User: How does a small helical binder grip a surface that mixes greasy helix faces, scattered charges and an N-terminal loop with backbone groups to satisfy? The target is an RrF2 family transcriptional regulator from Eggerthellaceae, possibly just one domain of it, and the minibinder has 79 residues.

Target sequence: MLINAAQDYALRMCCHLARHGGTASSKEISKATGAPRDYLIQLAQHLREAGIVEGMAGKHGGYRLAKAPWEVSVLAVMEAVYETGEARKLGAEAGYAERQALDVLDGITLLEAM

Starting binder: MARERPSPETLFDFMRRVRSSGGPSDPEFLRRLRSFIREQIRQYPPNTVASRVLILFLRRLEPMIRAAEEEERRRRRRR

Folding the sequences together gives this model.
């Protein structure tokens, strides 16, 4: 699949958070996306490290987008949950046409895809 | 459970396997990428975020392919 399962669930999670507009619990996101709760927590860790989502502490906590949906690149979401280092390595070694294609994808926002 | 399917390439796997010529434009690479995206769209359920990303990607690649093809034609005329 051009978009693998981790990337698909990460995009679904980010779209749900964008529609929600605030903080959503891992349980709520699991229900909305169909992903197991423990798996979503792992994806969220990567998305937090990439600056795409924020974790909110406490018993009423959860996740929210760290940026507006028009500021979130779908490529950034896909890279955040792709194999560690492989996406950066591809970008660094990409020829001109590969770079053009990645730039196109980087220009597609979460808002446009939601 | 879903039926057995070929293990399709990710975008990143495709780019490692199908390398461009390294020139300023490569319409053949972009056309192969377009064909790959079109095939993948058929395999995704409609009205999903994944299918929307692929459709948007394809839509935005079309003018780039036309520009690369125009550049290729210009080079041929100058030779």
């Amino acid at each position: 699949m051009l978009i693998n399962a981790a990337q698909d669930y990460a995009l679904r999670m980010c779209c749900h958070l964008a529609r929600h507009g605030g903080t959503a619990s891992s349980k709520e996101i699991s229900k909305a996306t169909g992903a197991p709760r423990d798996y979503l927590i792992q994806l969220a860790q990567h998305l937090r490290e990439a600056g795409i989502v924020e974790g909110m502490a406490g018993k009423h906590g959860g996740y929210r987008l760290a940026k507006a949906p028009w500021e979130v690149s779908v490529l950034a979401v896909m890279e955040a949950v792709y194999e560690t280092g492989e996406a950066r390595k591809l970008g660094a070694e990409a020829g001109y046409a590969e770079r053009q294609a990645l730039d196109v994808l980087d220009g597609i926002t979460l808002l446009e895809a939601m | 459970m879903a039926r057995e399917r070929p293990s399709p390439e990710t975008l990143f796997d495709f780019m490692r396997r199908v390398r461009s010529s390294g020139g300023p434009s490569d319409p053949e690479f972009l056309r192969r990428l377009r064909s790959f995206i079109r095939e993948q769209i058929r395999q995704y359920p409609p009205n999903t975020v994944a299918s929307r990303v692929l459709i948007l990607f394809l839509r935005r690649l079309e003018p780039m392919i036309r520009a690369a093809e125009e550049e290729e034609r210009r080079r041929r005329r100058r030779r």

Reply: It has to bury nonpolar side chains while finding partners for the polar groups it covers. Here the binder's first helix lies against target L75, Y82, L90 and E98, its second meets target M1, L2 and A97, and its third reaches target V104, I108 and E112. All the structures and binding effects that follow are predictions, not measurements.

User: Take that design as the baseline. Determine whether predicted binding rises after F36->Q.

Reply: Yes, it rises. Binder position 36, in the second helix, touches target L2 as either phenylalanine or glutamine, so the ring appears dispensable. Elsewhere, binder P8, T10 and F12 pick up target N4, Q7 and A87 respectively, while binder S20 loses its hydrogen bonds to target E98. The benefit may come from a small resettling of the interface. This mutant becomes the baseline.

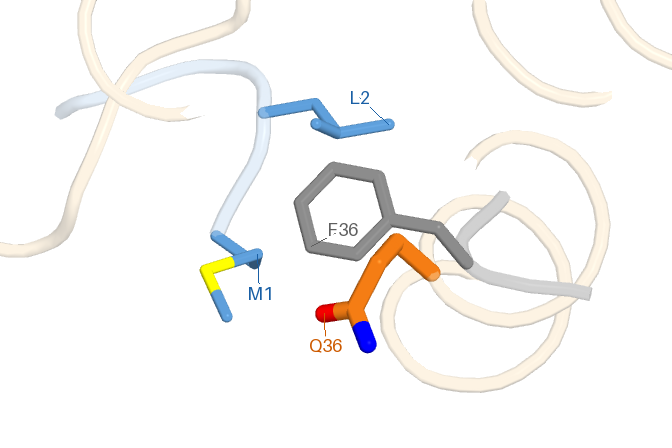
F36->Q beside target M1 and L2, with the old side chain gray, the new one orange and target residues blue. The close-ups each come from a single predicted structure, whose polar contacts are dashed; the text counts only contacts that most of the models share.

User: Does Q40->D favour predicted binding or disfavour it?

Reply: Neither, it seems. Binder Q40, in the second helix, rests against target M1 and L2 and hydrogen-bonds to the backbone of L2 and I3. The shorter aspartate keeps the M1 contact and the bond to L2, which may be all this position needs. The baseline stays.

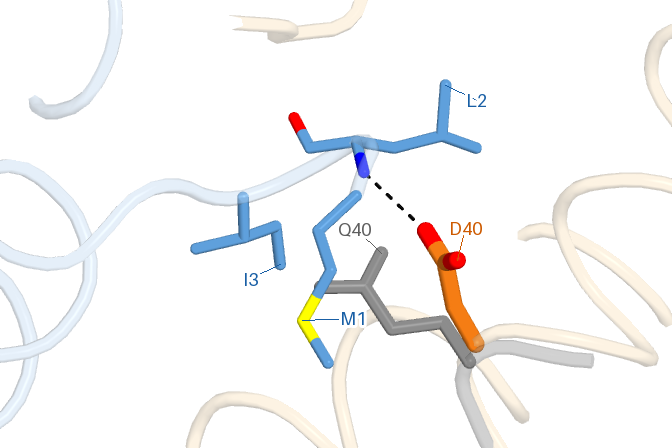
Q40->D with target M1, L2 and I3.

User: In the computational model, do F12->E, R17->W and Q36->M together tighten or loosen the complex?

Reply: They loosen it greatly. Binder F12, in the first helix, nestles among target L75, M78, E79, Y82, A87 and L90, and glutamate holds none of them. Binder position 17 has no steady contact either way, and M36 still touches target L2. Trading a ring for a charge in a largely greasy pocket is the likeliest cause, though it isn't isolated.

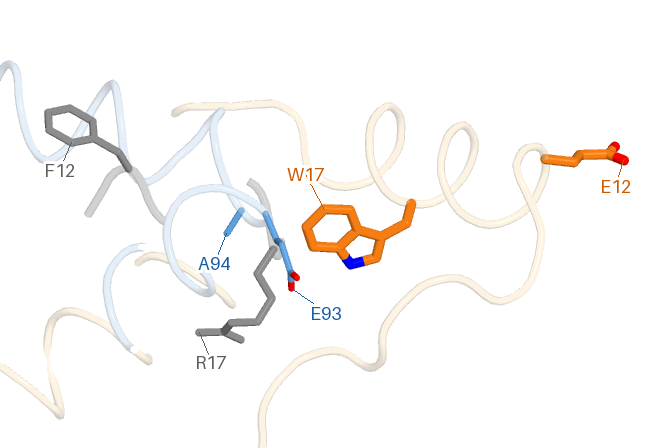
F12->E and R17->W near target E93 and A94, with the old binder laid onto the new pose.

User: What's the verdict on R17->L, F29->Y and Y44->W?

Reply: Neutral, with predicted binding about unchanged. Binder position 17 still has no steady partner, and Y29 lies against target A97 and E98 as phenylalanine does. In the loop after the second helix, binder W44 trades tyrosine's hydrogen bond to the target I3 backbone for contact with I3 and D8. Both aromatic sites seem to accept another ring, but nothing is carried forward.

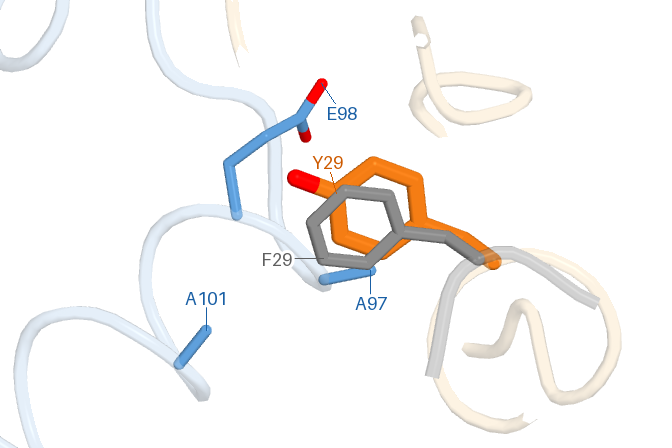
F29->Y with target A97, E98 and A101.

User: Determine whether modelled binding rises after P8->L.

Reply: No, it falls. Binder P8, in the loop before the first helix, touches target N4, whereas leucine only grazes target M1 and L2. Binder T10 also loses target Y82, and binder F14 loses target L2. Leucine may seat this loop less well, disturbing its neighbours.

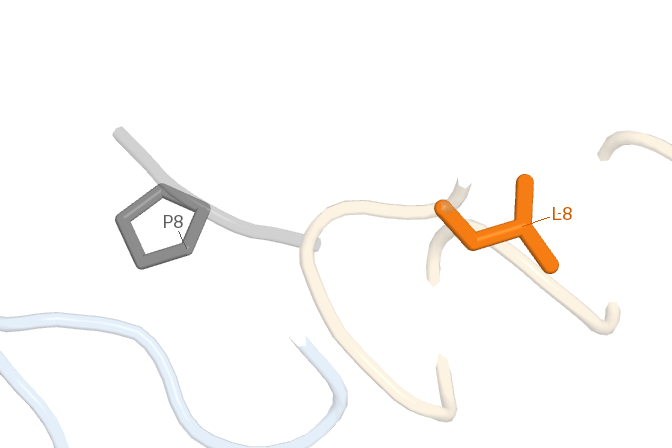
P8->L, with the old binder laid onto the new pose and no target residue close enough to draw.

User: Does the pair Y44->R and V53->R favour predicted binding or disfavour it?

Reply: It strongly disfavours it, and the mutant has no reliable placement on the target, so its contacts can't be read. In the baseline, binder Y44 bonds to the target I3 backbone, and V53, in the third helix, sits against target I3 and V74. A long, charged arginine plausibly fits that nonpolar spot badly, but either mutation could be responsible.

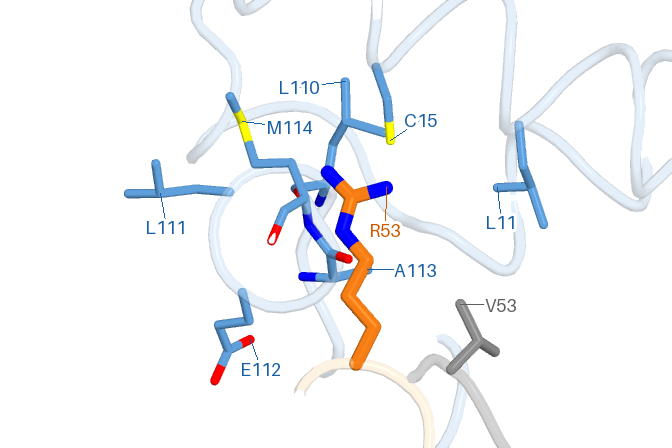
V53->R near target L11, C15 and A113, with the mutant laid onto the baseline's pose.

User: In the computational model, does R19->Y tighten or loosen the complex?

Reply: It loosens the complex. Binder R19, in the first helix, forms salt bridges with target E93 and E98 and a hydrogen bond to the L90 backbone. Tyrosine merely leans on E93. This acidic patch appears to want a positive charge, which a neutral ring can't supply.

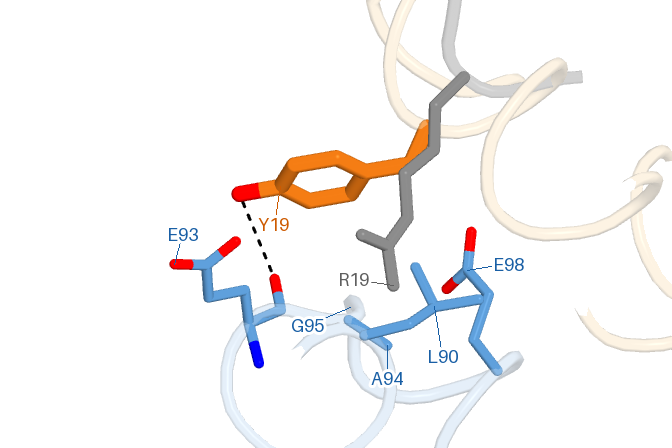
R19->Y with target L90, E93 and E98.

User: What's the verdict on F14->Y, R19->G and L30->A?

Reply: Unfavourable, with weaker predicted binding. Binder F14 touches target L2, binder R19 pairs with the glutamates, and binder L30 touches target A97. None of the replacements keeps a steady contact. Losing the arginine's charge fits the tyrosine result, although the other mutations may contribute.

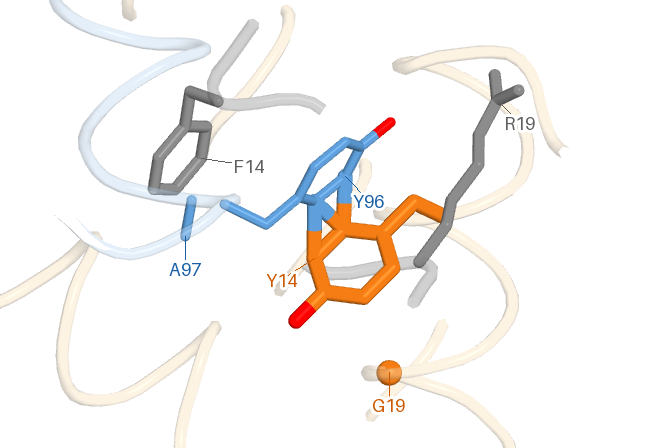
R19->G and F14->Y with target Y96 and A97, the old binder laid onto the new pose.

User: Determine whether predicted binding rises after Q40->S and R52->Y.

Reply: No, it stays flat. Binder S40 bonds to the backbone of target M1 instead of L2 and I3. In the third helix, binder Y52 removes a positive charge close to the target's own R19, but gives up arginine's hydrogen bond to the target A113 backbone. Those effects may cancel, and the baseline stands.

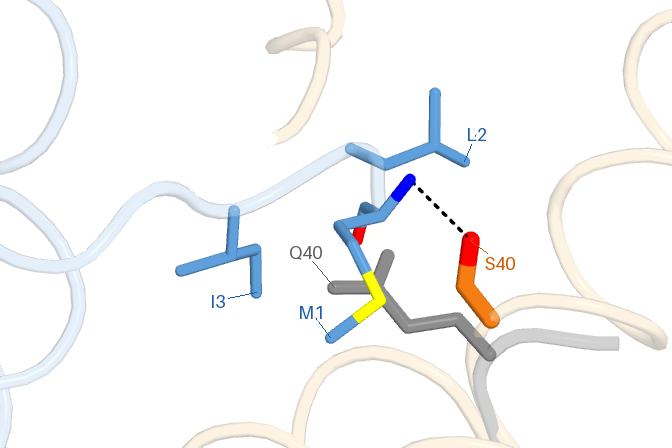
Q40->S with target M1, L2 and I3.

User: Does combining M15->L and L33->I favour modelled binding or disfavour it?

Reply: Disfavours it. Binder M15, in the first helix, reaches target L90, E98 and L102, and leucine keeps only E98 and L102. In the second helix, binder L33 touches target L2, while isoleucine leaves it and just brushes target A101. Both swaps preserve greasiness, so shape probably matters, but the blame can't be divided.

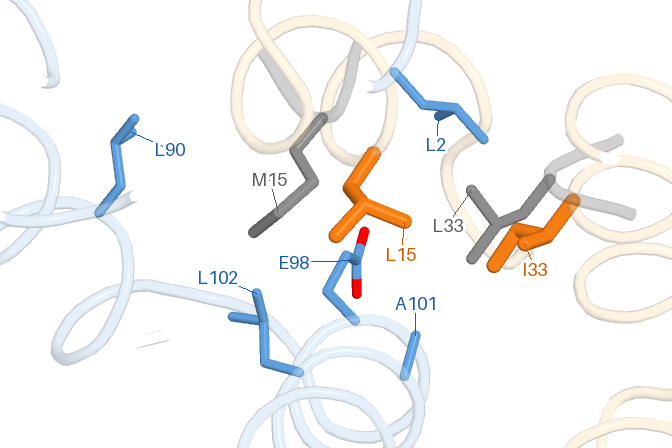
M15->L and L33->I with target L2, L90, E98, A101 and L102.

User: In the computational model, do F12->L, D13->L and L33->Y tighten or loosen the complex?

Reply: They loosen it greatly, and the binder shifts position. Binder L12 has no steady hold on the phenylalanine's pocket, L13 loses aspartate's hydrogen bond to target Y82, and Y33 meets target A101 instead of L2. Being nonpolar may not be enough at position 12, though the other changes cloud that inference.

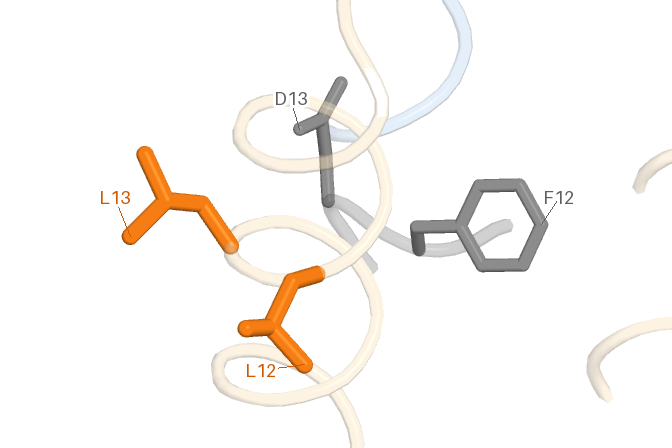
F12->L and D13->L, with the old binder laid onto the new pose and no target residue near enough to show.

User: What's the verdict on R16->A, Q40->D and M64->F?

Reply: Neutral, as predicted binding hardly moves. Binder R16 bonds to target Y82 and forms salt bridges with E83 and E86, all lost with alanine. Binder D40 behaves as before, and F64, in the third helix, keeps target V104 but loses Q100. The salt bridges of binder R16 appear more expendable than those of binder R19, unless another mutation compensates. The baseline stays.

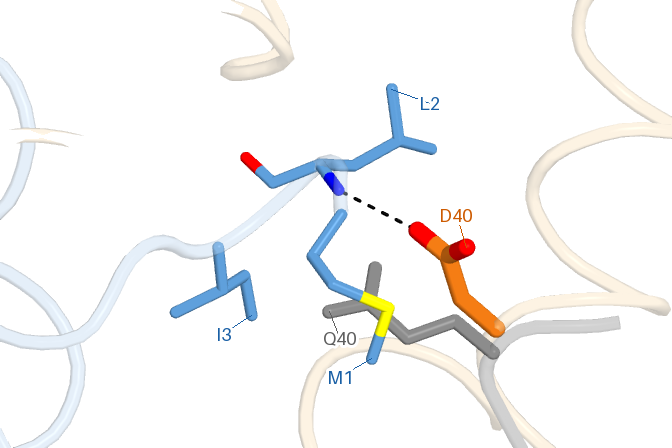
Q40->D beside target M1, L2 and I3.

User: Determine whether computed binding rises after F14->I.

Reply: No, it falls. Both side chains touch target L2 from the first helix. Elsewhere, binder F12 gains target L102, while binder P8 and R16 lose target N4 and E83. The contacts don't clearly explain the drop.

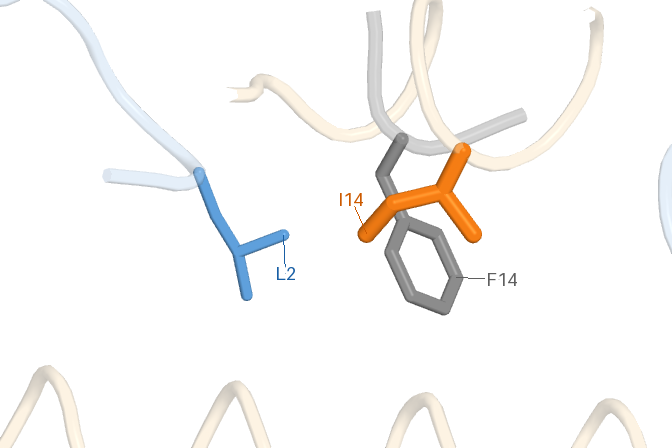
F14->I with target L2.

User: Does the set T10->L, A50->V and L56->F favour predicted binding or disfavour it?

Reply: Neither, it seems. Binder T10, in the loop before the first helix, has a backbone hydrogen bond with target M1 and touches N4, Q7 and Y82, of which leucine keeps only Y82. In the third helix, binder V50 meets target I3 and D8 more fully than alanine, and F56 keeps leucine's contacts with target I108 and E112. A gain may offset a loss, and none of these is kept.

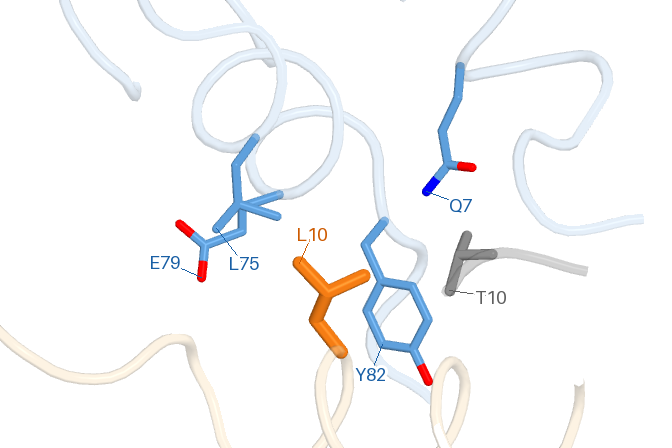
T10->L with target Q7, L75, E79 and Y82, the old binder laid onto the new pose.

User: In the computational model, do L11->V and M15->I tighten or loosen the complex?

Reply: They tighten it. Binder V11 keeps the backbone hydrogen bond with target L2 and adds contact with target L105. Binder I15 holds target E98 and L102, and binder F12 now reaches L102 too. Isoleucine gives up target L90 just as leucine does, so that loss alone is unlikely to explain the earlier setback. Compact branched side chains may seat the first helix better, though neither earns the credit alone. Both enter the baseline.

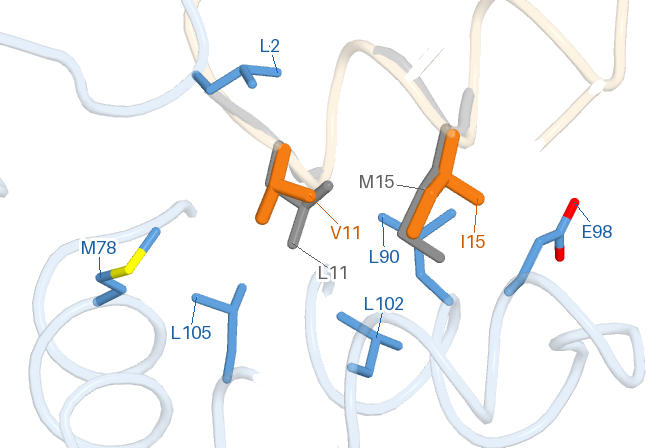
L11->V and M15->I among target L2, M78, L90, E98, L102 and L105.

User: What's the verdict on E9->D, L30->I and F57->L?

Reply: Unfavourable, with weaker binding expected. Binder D9 touches target M1 but loses the backbone hydrogen bond that E9 makes with target N4. Binder I30 keeps target A97. In the third helix, binder F57 spans target A101, V104 and L105, and leucine no longer reaches A101. Thinner coverage of that nonpolar face is a plausible but unproven cause.

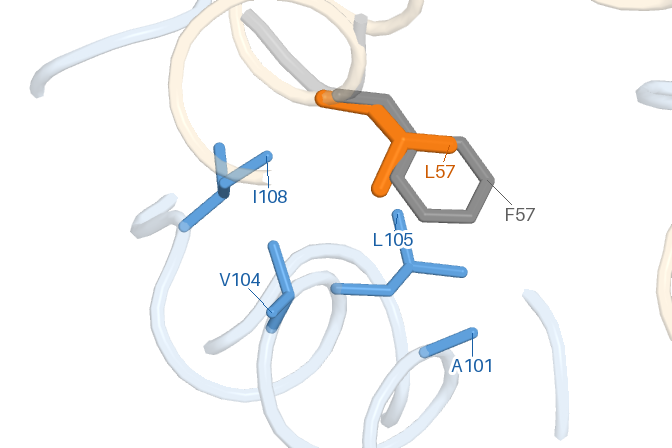
F57->L with target A101, V104, L105 and I108.

User: Determine whether predicted binding rises after P8->V, Q40->D and V49->I.

Reply: No, it stays flat. Binder V8 touches target N4, where proline in this baseline only skims target L2, so proline isn't indispensable here. Binder D40 repeats its earlier contacts, and I49, in the third helix, meets the same target L11, R12, C15 and A113 as valine. The extra carbon seems to add little, and the baseline holds.

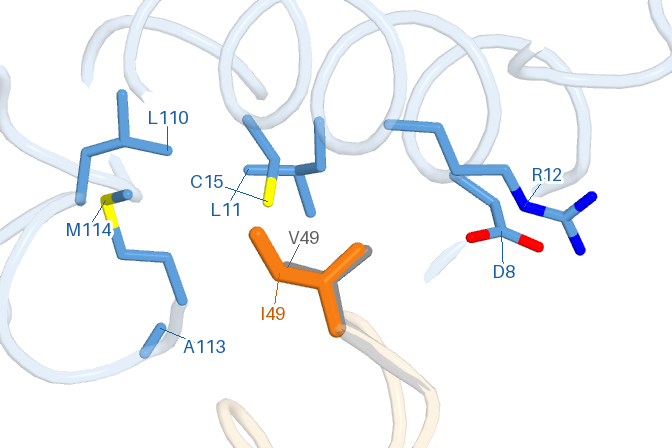
V49->I with target D8, L11, R12, C15 and A113.

User: Does combining E9->D, T10->S and Q40->D favour modelled binding or disfavour it?

Reply: Favours it. Binder T10 touches target N4, Q7 and Y82, whereas S10 keeps Y82, hydrogen-bonds to Q7 and forms a backbone bond with M1. Binder D9 gives up the backbone bond to target N4, and D40 again holds target M1 and L2. Binder V11 gains target M78, and binder Q43 and Y44 gain target M1, although binder D13 loses target Y82.

A small hydroxyl side chain may suit this polar corner. Q40->D is neutral alone and E9->D also appears in a weaker mutant, which points toward the serine without isolating it. All three join the baseline.

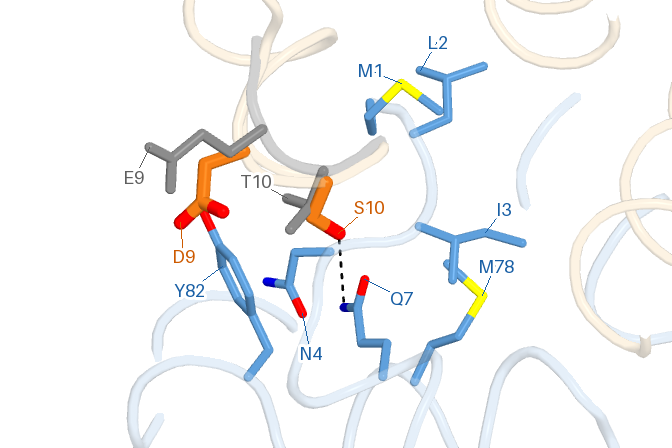
T10->S and E9->D with target M1, N4, Q7 and Y82.

User: In the computational model, do F12->L, L33->W and M64->Q tighten or loosen the complex?

Reply: They loosen it greatly. Binder L12 keeps target Y82, A87 and L90 but loses L75, M78, E79 and L102. Binder W33 retains target L2 and adds A101, while Q64 keeps target V104 and loses Q100. Leucine probably underfills the pocket. Every mutant that replaces binder F12 fares far worse, though each carries other mutations too.

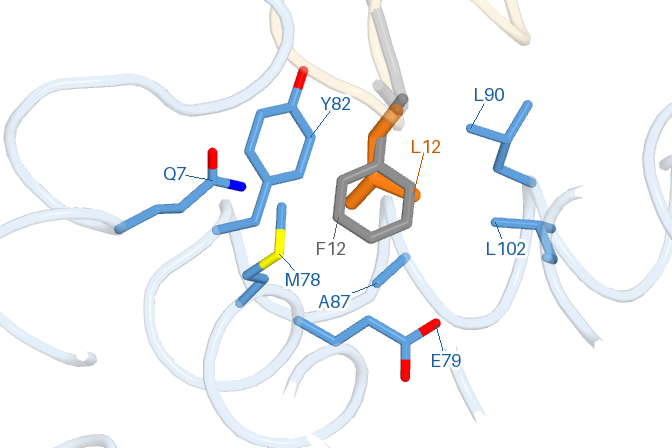
F12->L with target L75's neighbours M78, E79, Y82, A87, L90 and L102.

User: Which design comes out best, and what does this target want?

Reply: The best carries E9->D, T10->S, L11->V, M15->I, F36->Q and Q40->D. Its predicted binding is far better than the starting design's, and its interface is modelled with confidence.

Final binder: MARERPSPDSVFDFIRRVRSSGGPSDPEFLRRLRSQIREDIRQYPPNTVASRVLILFLRRLEPMIRAAEEEERRRRRRR

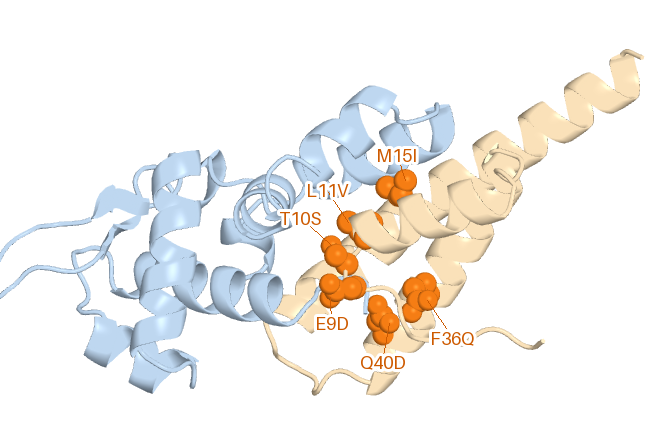
The whole final complex, with the target pale blue, the binder pale orange and the side chains that differ from the start as orange spheres.

The predictions favour phenylalanine at binder position 12, filling the pocket around target L75, M78, Y82 and L90, with compact valine and isoleucine nearby at binder 11 and 15. They favour arginine at binder 19, facing target E93 and E98.

Along the target's N-terminal loop, they favour backbone hydrogen bonds from binder 8, 10 and 11, a serine at 10 that reaches target Q7, and F14 and L33 against target L2. Glutamine suits binder 36, while 40 accepts several polar side chains. On the third helix, binder V53 and F57 cover nonpolar target surface and look worth keeping, though that evidence comes from combined mutations.

The predictions argue against shrinking or charging binder 12, removing the charge at 19, placing leucine at 8 or isoleucine at 14, and putting arginines at both 44 and 53.